Client: My antibody Fv is modelled covering a patch of strands and loops on a Burkholderia MoaF-related domain-containing protein.

The target sequence is: MHACRPAGFRAVRWLAVDGVDRSSKRSRTMSLDHFPVGQQMQVVYPVFTVHLTLHSTERMTFEIKDGPYASVETVDIEVAPLGHGTFAVSWKESNGAAVVNIQNYDLGIFHSFVALPDGNFWRMKGQMTMTHPAARQARAHQG

The starting Fv, numbered sequentially along each chain, is: VH: QVQLQESGPGLVKPSETLSLTCTVSGYSILNRYAWNWIRQPFGKGLEWMGYIYHSGSTDFNPSLKNRVTISRDTSKNQFSLKLSSVTAADTAVYYCARGDYLYGFAYWGQGTTVTVSS VL: DIQMTQSPSSLSASVGDRVTITCRASQDIYNALNWYQQKPGKAPKLLIYYASSLKSGVPSRFSGSGSGTDYTFTISSLQPEDIATYFCQQLLGVPVTFGGGTKLEIK

What does that surface offer?

Consultant: The target presents a loop around Pro68 and Tyr69, hydrophobic side chains including Phe48, Phe62, Leu116 and Trp122, and the acidic Glu73 and Glu93. All structures and binding changes here are computed from predicted interfaces, not measured.

Client: What does the first round, heavy Tyr101Phe/heavy Tyr103Phe/light Val94Phe, do?

Consultant: It scores far below the start, with no reliable pose. Heavy Tyr101 originally packs against target Phe48, Phe62 and Ile64 and hydrogen-bonds to Glu93. Phenylalanine cannot make that bond, though the other substitutions, both at marginal contacts, could also be responsible.

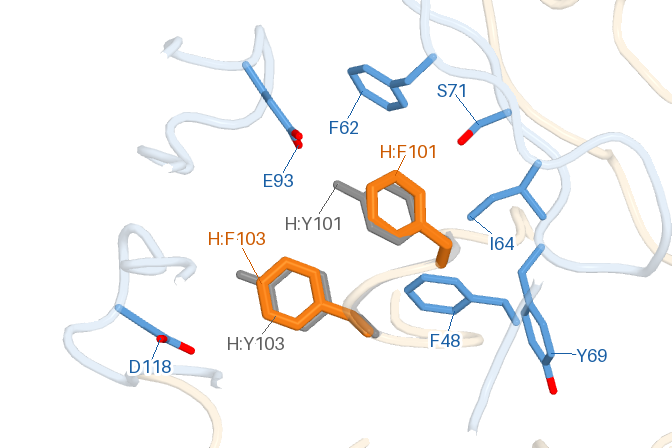
Heavy Tyr101Phe/heavy Tyr103Phe near target Phe48, Glu93 and Asp118, with old side chains gray, new ones orange and target residues blue. The close-ups each come from a single predicted structure, whose polar contacts are dashed; only those that persist from model to model count as bonds in the text.

Client: And heavy Tyr33Phe/light Tyr49Phe/light Ser56Gly?

Consultant: It scores about level with the start, which we keep. Light Phe49 loses tyrosine's hydrogen bonds to target Asp118 and Asn120 but still packs against Leu116 and Trp122, suggesting the ring matters more than the hydroxyl. The other two positions have little contact to lose.

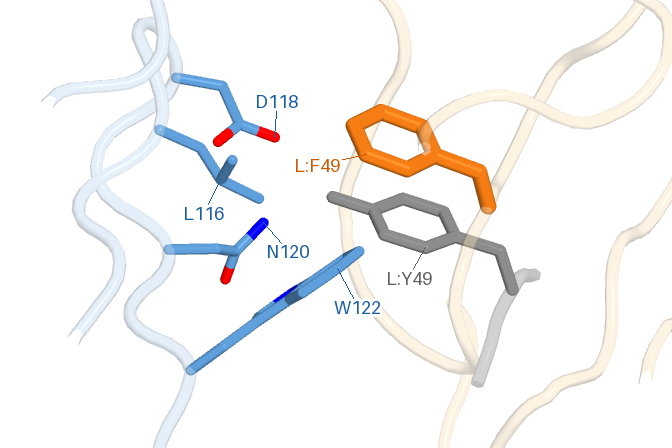
Light Tyr49Phe with target Leu116, Asp118, Asn120 and Trp122.

Client: What about heavy Ala34Thr alone?

Consultant: It is a poorer predicted binder than the start. Alanine's backbone hydrogen bond with target Ala70 disappears. Threonine bonds to the target's Pro68 backbone instead, while heavy Asn36 loses its hold on that proline.

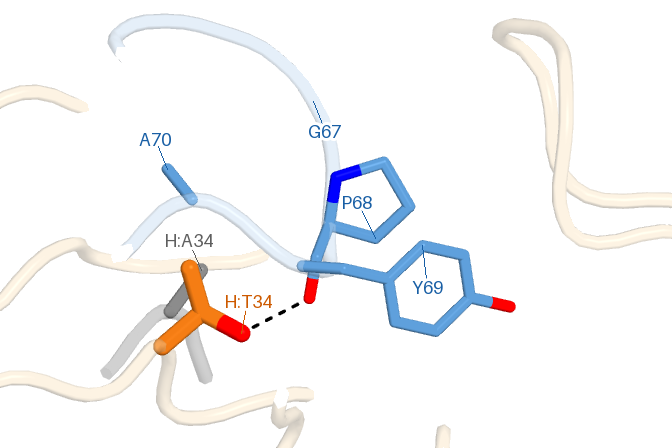
Heavy Ala34Thr with target Pro68 and Ala70.

Client: How does heavy Tyr103His/light Tyr30Arg/light Tyr49Gln fare?

Consultant: It scores far below the start and has no dependable pose. Glutamine removes the light-chain ring lying against target Leu116 and Trp122, a plausible but unisolated cause.

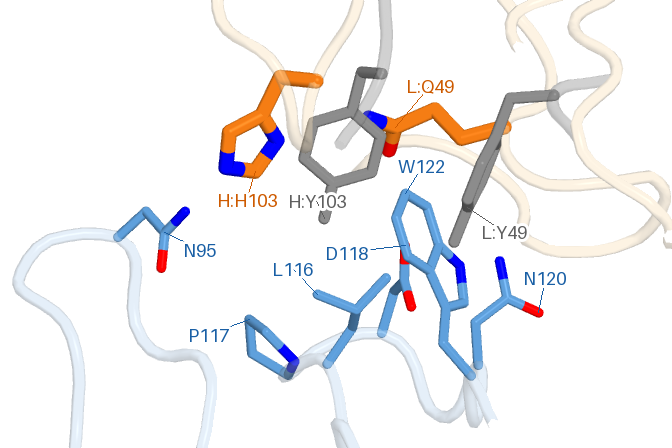
Light Tyr49Gln/heavy Tyr103His near target Leu116, Asp118 and Trp122.

Client: And light Tyr30Arg by itself?

Consultant: It is predicted to bind more tightly and becomes the running best. Tyrosine packs against target Pro46, whereas arginine hydrogen-bonds to its backbone, probably helped by a long reach and several donor groups. Light Ser53 also gains a bond to target Trp122.

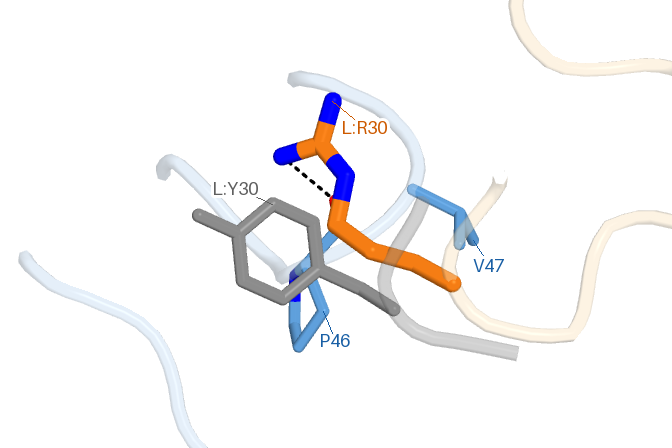
Light Tyr30Arg with target Pro46 and Val47.

Client: What happens with heavy Asn31Arg/light Tyr49Trp/light Lys55Arg?

Consultant: It scores far below the running best, without a trustworthy pose. Heavy Asn31 and light Lys55 contribute little contact. Tryptophan might fit badly where light Tyr49 meets target Leu116 and Trp122, but that is conjecture.

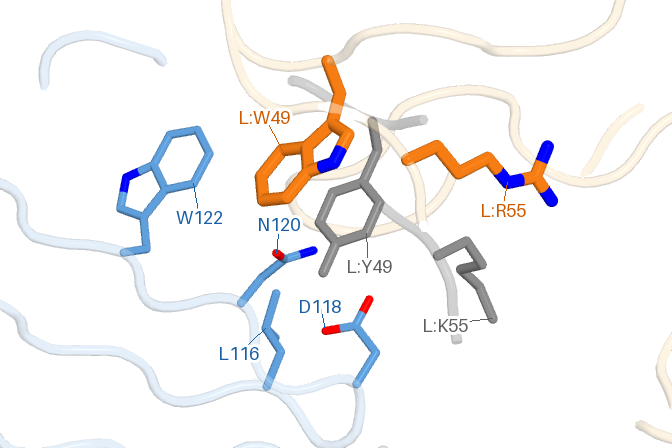
Light Tyr49Trp/light Lys55Arg near target Leu116, Asp118 and Trp122.

Client: Suppose heavy Ala34Thr goes onto the running best?

Consultant: The result is predicted to bind much more weakly. Threonine again trades the backbone bond with target Ala70 for one to Pro68, and heavy Asn36 loses contact with that proline.

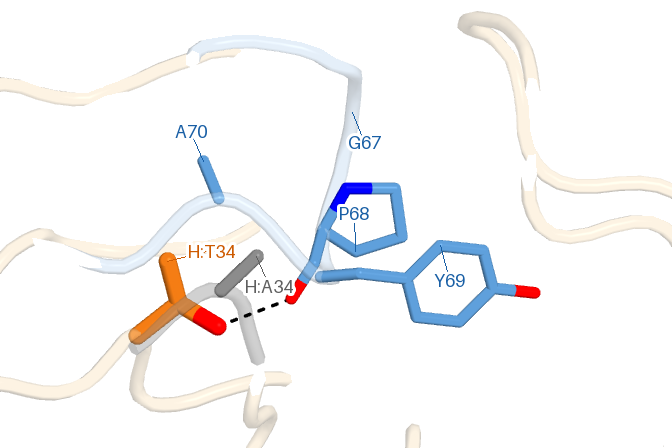
Heavy Ala34Thr beside target Gly67 through Ala70.

Client: What about heavy Tyr53Trp/heavy Tyr101Asn/light Tyr49Met?

Consultant: That is a far poorer predicted binder, with no settled pose. Three contacting tyrosines change together. Asparagine seems too small and polar to cover target Phe48, Phe62 and Ile64, although its share of the loss is unknown.

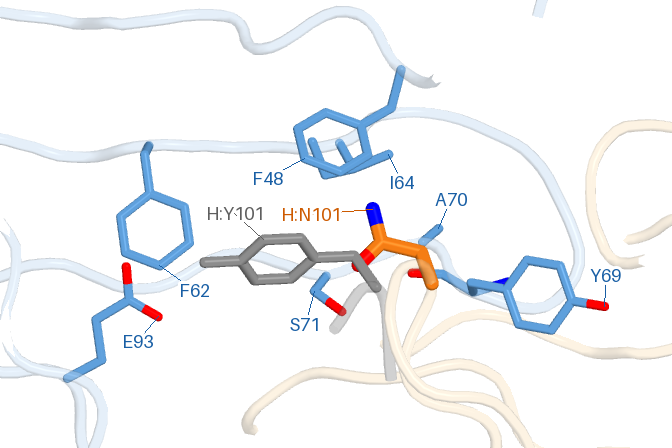
Heavy Tyr101Asn overlaid on the earlier design's pose, near target Phe48, Phe62 and Ile64.

Client: And heavy Gly99Asp/heavy Asp100Trp/light Leu54Val?

Consultant: It scores far below the running best, and its placement is uncertain. Heavy Gly99 and Asp100 skim target Tyr69, so larger side chains might crowd the loop. Light Leu54 bonds to target Asn120 through its backbone, which valine could in principle preserve.

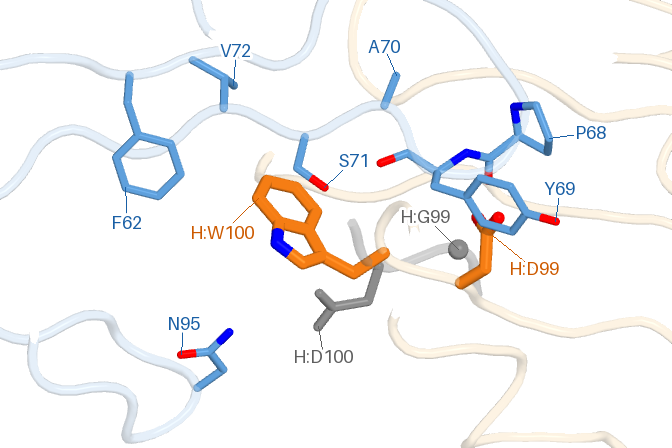
Heavy Gly99Asp/heavy Asp100Trp overlaid on the earlier design's pose, near target Pro68, Tyr69 and Asn95.

Client: How about heavy Tyr53Ser/light Ser56Asp/light Gly93Ser?

Consultant: This scores above the running best, so all three carry forward. Heavy Ser53 gives up tyrosine's bonds to target Glu63 and Ser71, while heavy Ala34 and His54 gain packing against target Ala70. The smaller residue may let its neighbours settle closer, but no substitution is isolated. Light Asp56 still touches target Asp118, and light Ser93 makes no lasting contact.

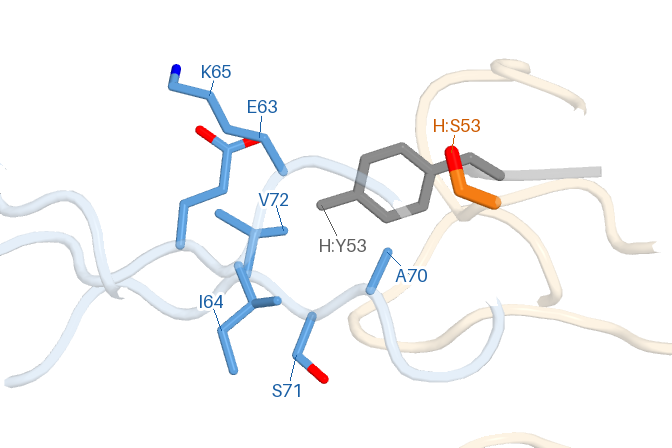
Heavy Tyr53Ser with target Glu63, Ala70 and Ser71.

Client: What does heavy Leu30Ile/heavy Ala34Thr/heavy Ser57Lys give?

Consultant: A much poorer predicted binder, lacking a reliable pose. Of the replaced residues, only heavy Ala34 makes substantial contact, along target Pro68 through Ala70, but the cause is unresolved.

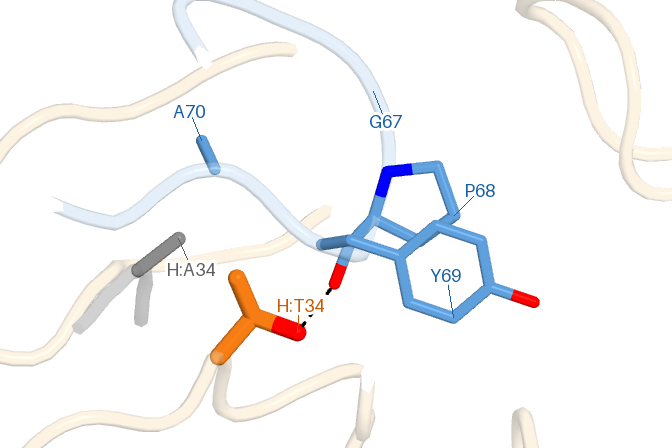
Heavy Ala34Thr near target Pro68, Tyr69 and Ala70.

Client: And heavy Arg32Trp/heavy Tyr51Arg/light Arg30His?

Consultant: It is predicted to bind far more weakly, with no convincing pose. Tryptophan cannot reproduce heavy Arg32's salt bridges to target Glu73 and Glu93. The residues bonding to the target backbone at Gly67 and Pro46 change too, so any could contribute.

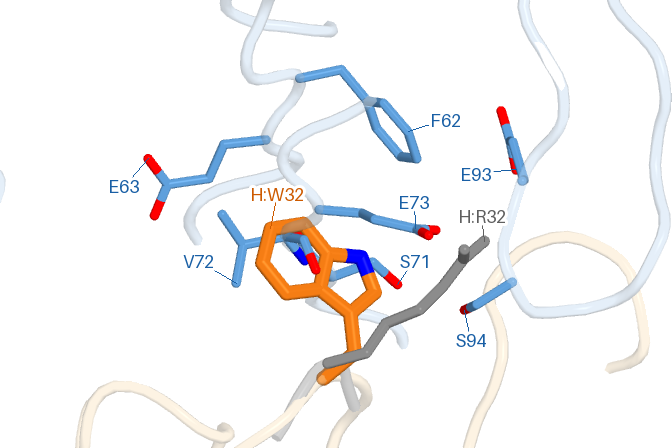
Heavy Arg32Trp overlaid on the earlier design's pose, near target Glu73 and Glu93.

Client: What about heavy Ala34Thr alone, now that heavy Ser53 is present?

Consultant: It scores far below the running best. The backbone bond to target Ala70 again gives way to one with Pro68, heavy Asn36 disengages, and heavy Tyr101 loses its packing against target Phe62.

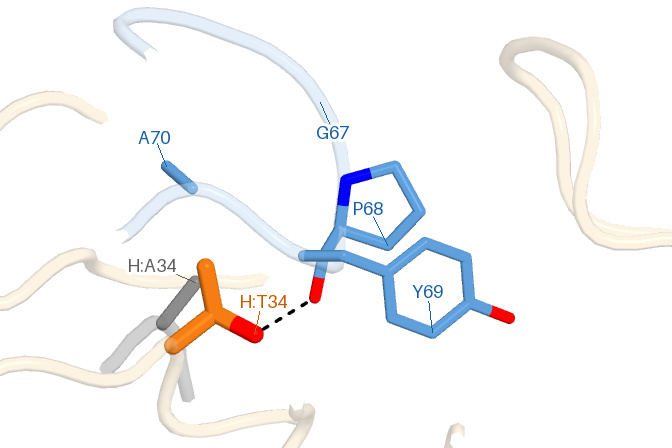
Heavy Ala34Thr with target Gly67, Pro68 and Ala70.

Client: And heavy Ala34Ile/heavy Phe105Met/light Arg30Tyr?

Consultant: This is a far poorer predicted binder, with no credible pose. Both heavy substitutions alter residues packed against target Pro68 and Tyr69, possibly spoiling that fit, while the light one undoes an earlier gain.

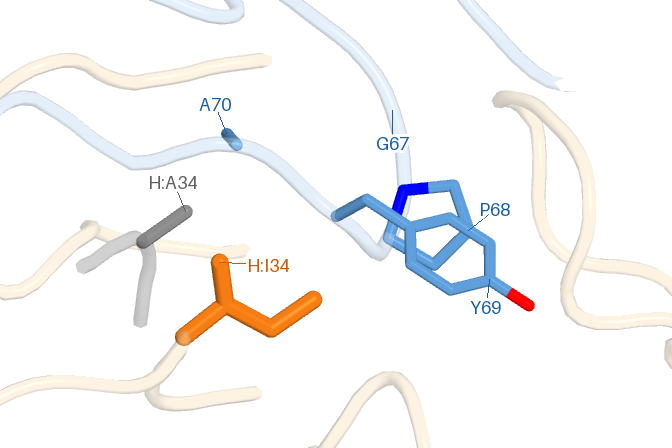
Heavy Ala34Ile beside target Pro68, Tyr69 and Ala70.

Client: What does heavy Arg32Phe do alone?

Consultant: It is predicted to bind much more weakly. Phenylalanine packs along target Ser71 through Glu73, but both salt bridges and the backbone bond with target Val72 vanish. A neutral ring appears a poor replacement for positive charge beside two glutamates.

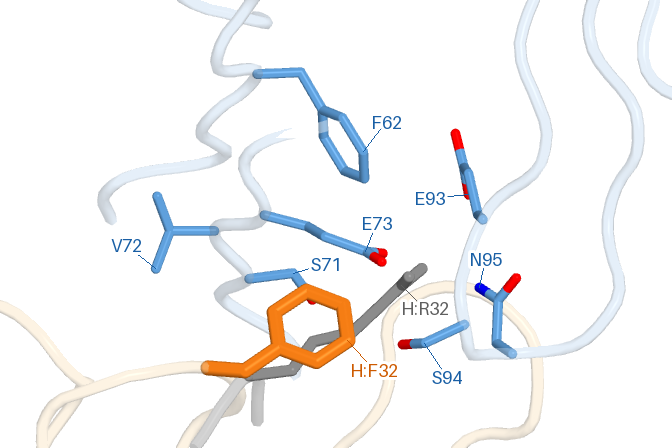
Heavy Arg32Phe with target Val72, Glu73 and Glu93.

Client: How does heavy Asn36Phe/heavy Asp100Trp/heavy Leu102Tyr fare?

Consultant: It scores far below the running best and yields no dependable pose. Three aromatic side chains may overcrowd the interface, where heavy Asn36 bonds to target Pro68 and heavy Leu102 fits against target Leu116 and Trp122.

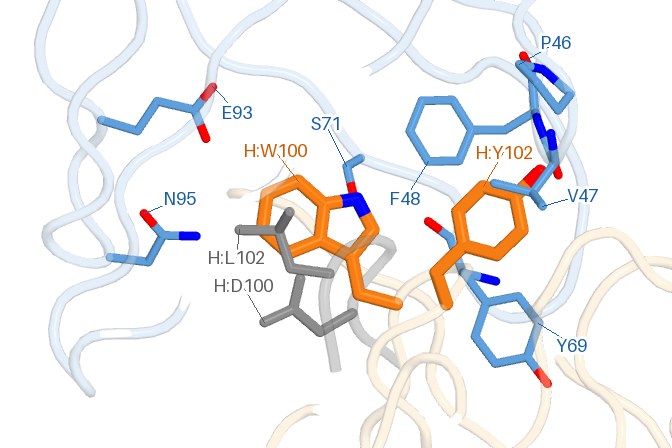
Heavy Asp100Trp/heavy Leu102Tyr overlaid on the earlier design's pose, near target Phe48, Tyr69 and Asn95.

Client: And heavy Ile29Ser/heavy Ala34Thr/light Asp56Ser?

Consultant: It is a better predicted binder and becomes the running best. Heavy Thr34 now packs only against target Ala70, without bonding to Pro68, and heavy Asn36 still disengages. Heavy Arg32 loses its bridge to target Glu93 but regains a bond to Ser94. Light Ser56 removes a negative charge beside target Asp118, which may help, while heavy position 29 has no steady contact either way. These contacts do not fully explain the gain, and threonine alone consistently scores below alanine.

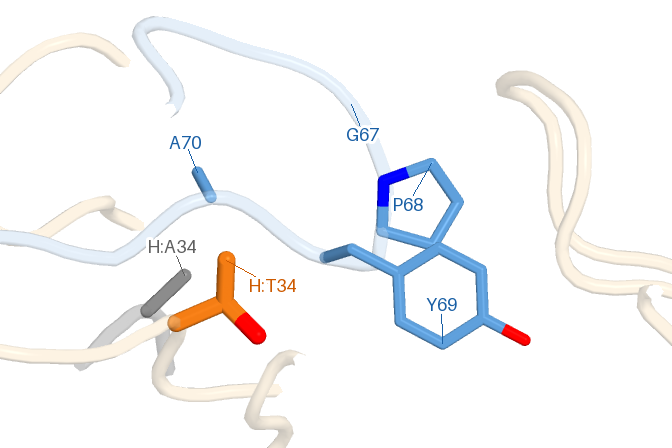
Heavy Ala34Thr alongside target Gly67 through Ala70.

Client: Which design is best overall?

Consultant: That one, which scores far above the start and has a confidently predicted interface. It carries heavy Ile29Ser/heavy Ala34Thr/heavy Tyr53Ser/light Tyr30Arg/light Gly93Ser, with light position 56 back to serine.

Its sequence is: VH: QVQLQESGPGLVKPSETLSLTCTVSGYSSLNRYTWNWIRQPFGKGLEWMGYISHSGSTDFNPSLKNRVTISRDTSKNQFSLKLSSVTAADTAVYYCARGDYLYGFAYWGQGTTVTVSS VL: DIQMTQSPSSLSASVGDRVTITCRASQDIRNALNWYQQKPGKAPKLLIYYASSLKSGVPSRFSGSGSGTDYTFTISSLQPEDIATYFCQQLLSVPVTFGGGTKLEIK

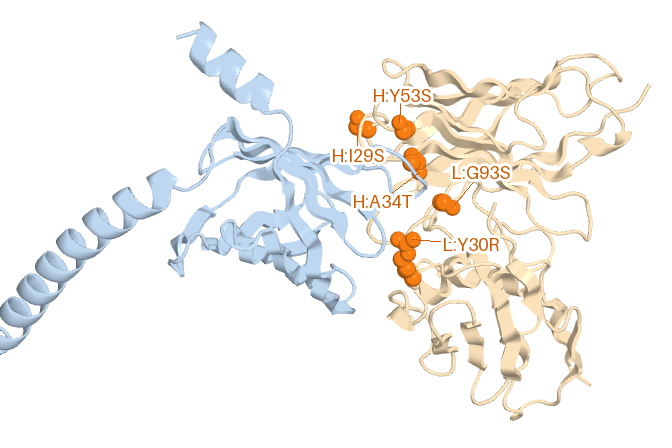
The whole final complex, with the target pale blue, the binder pale orange and side chains differing from the start as orange spheres.

Client: So what does this target want from a binder?

Consultant: The predictions favor arginine at heavy 32 for target Glu73, and arginine at light 30 for the target's Pro46 backbone. They favor keeping heavy Tyr101 against target Phe48, Phe62, Ile64 and Glu93, with heavy Leu102 and a tyrosine or phenylalanine at light 49 covering target Leu116 and Trp122. Heavy Tyr51 and light Leu91 and Val96 hold the target's Gly67 to Tyr69 loop, and a small residue suits heavy 53, at least in combination.

Avoid an aromatic replacement for heavy Arg32, and be wary of several bulky additions around the target's Pro68 loop. Heavy 34 depends on context: alanine is preferred in every direct comparison, and threonine is favored only together with heavy Ile29Ser/light Asp56Ser.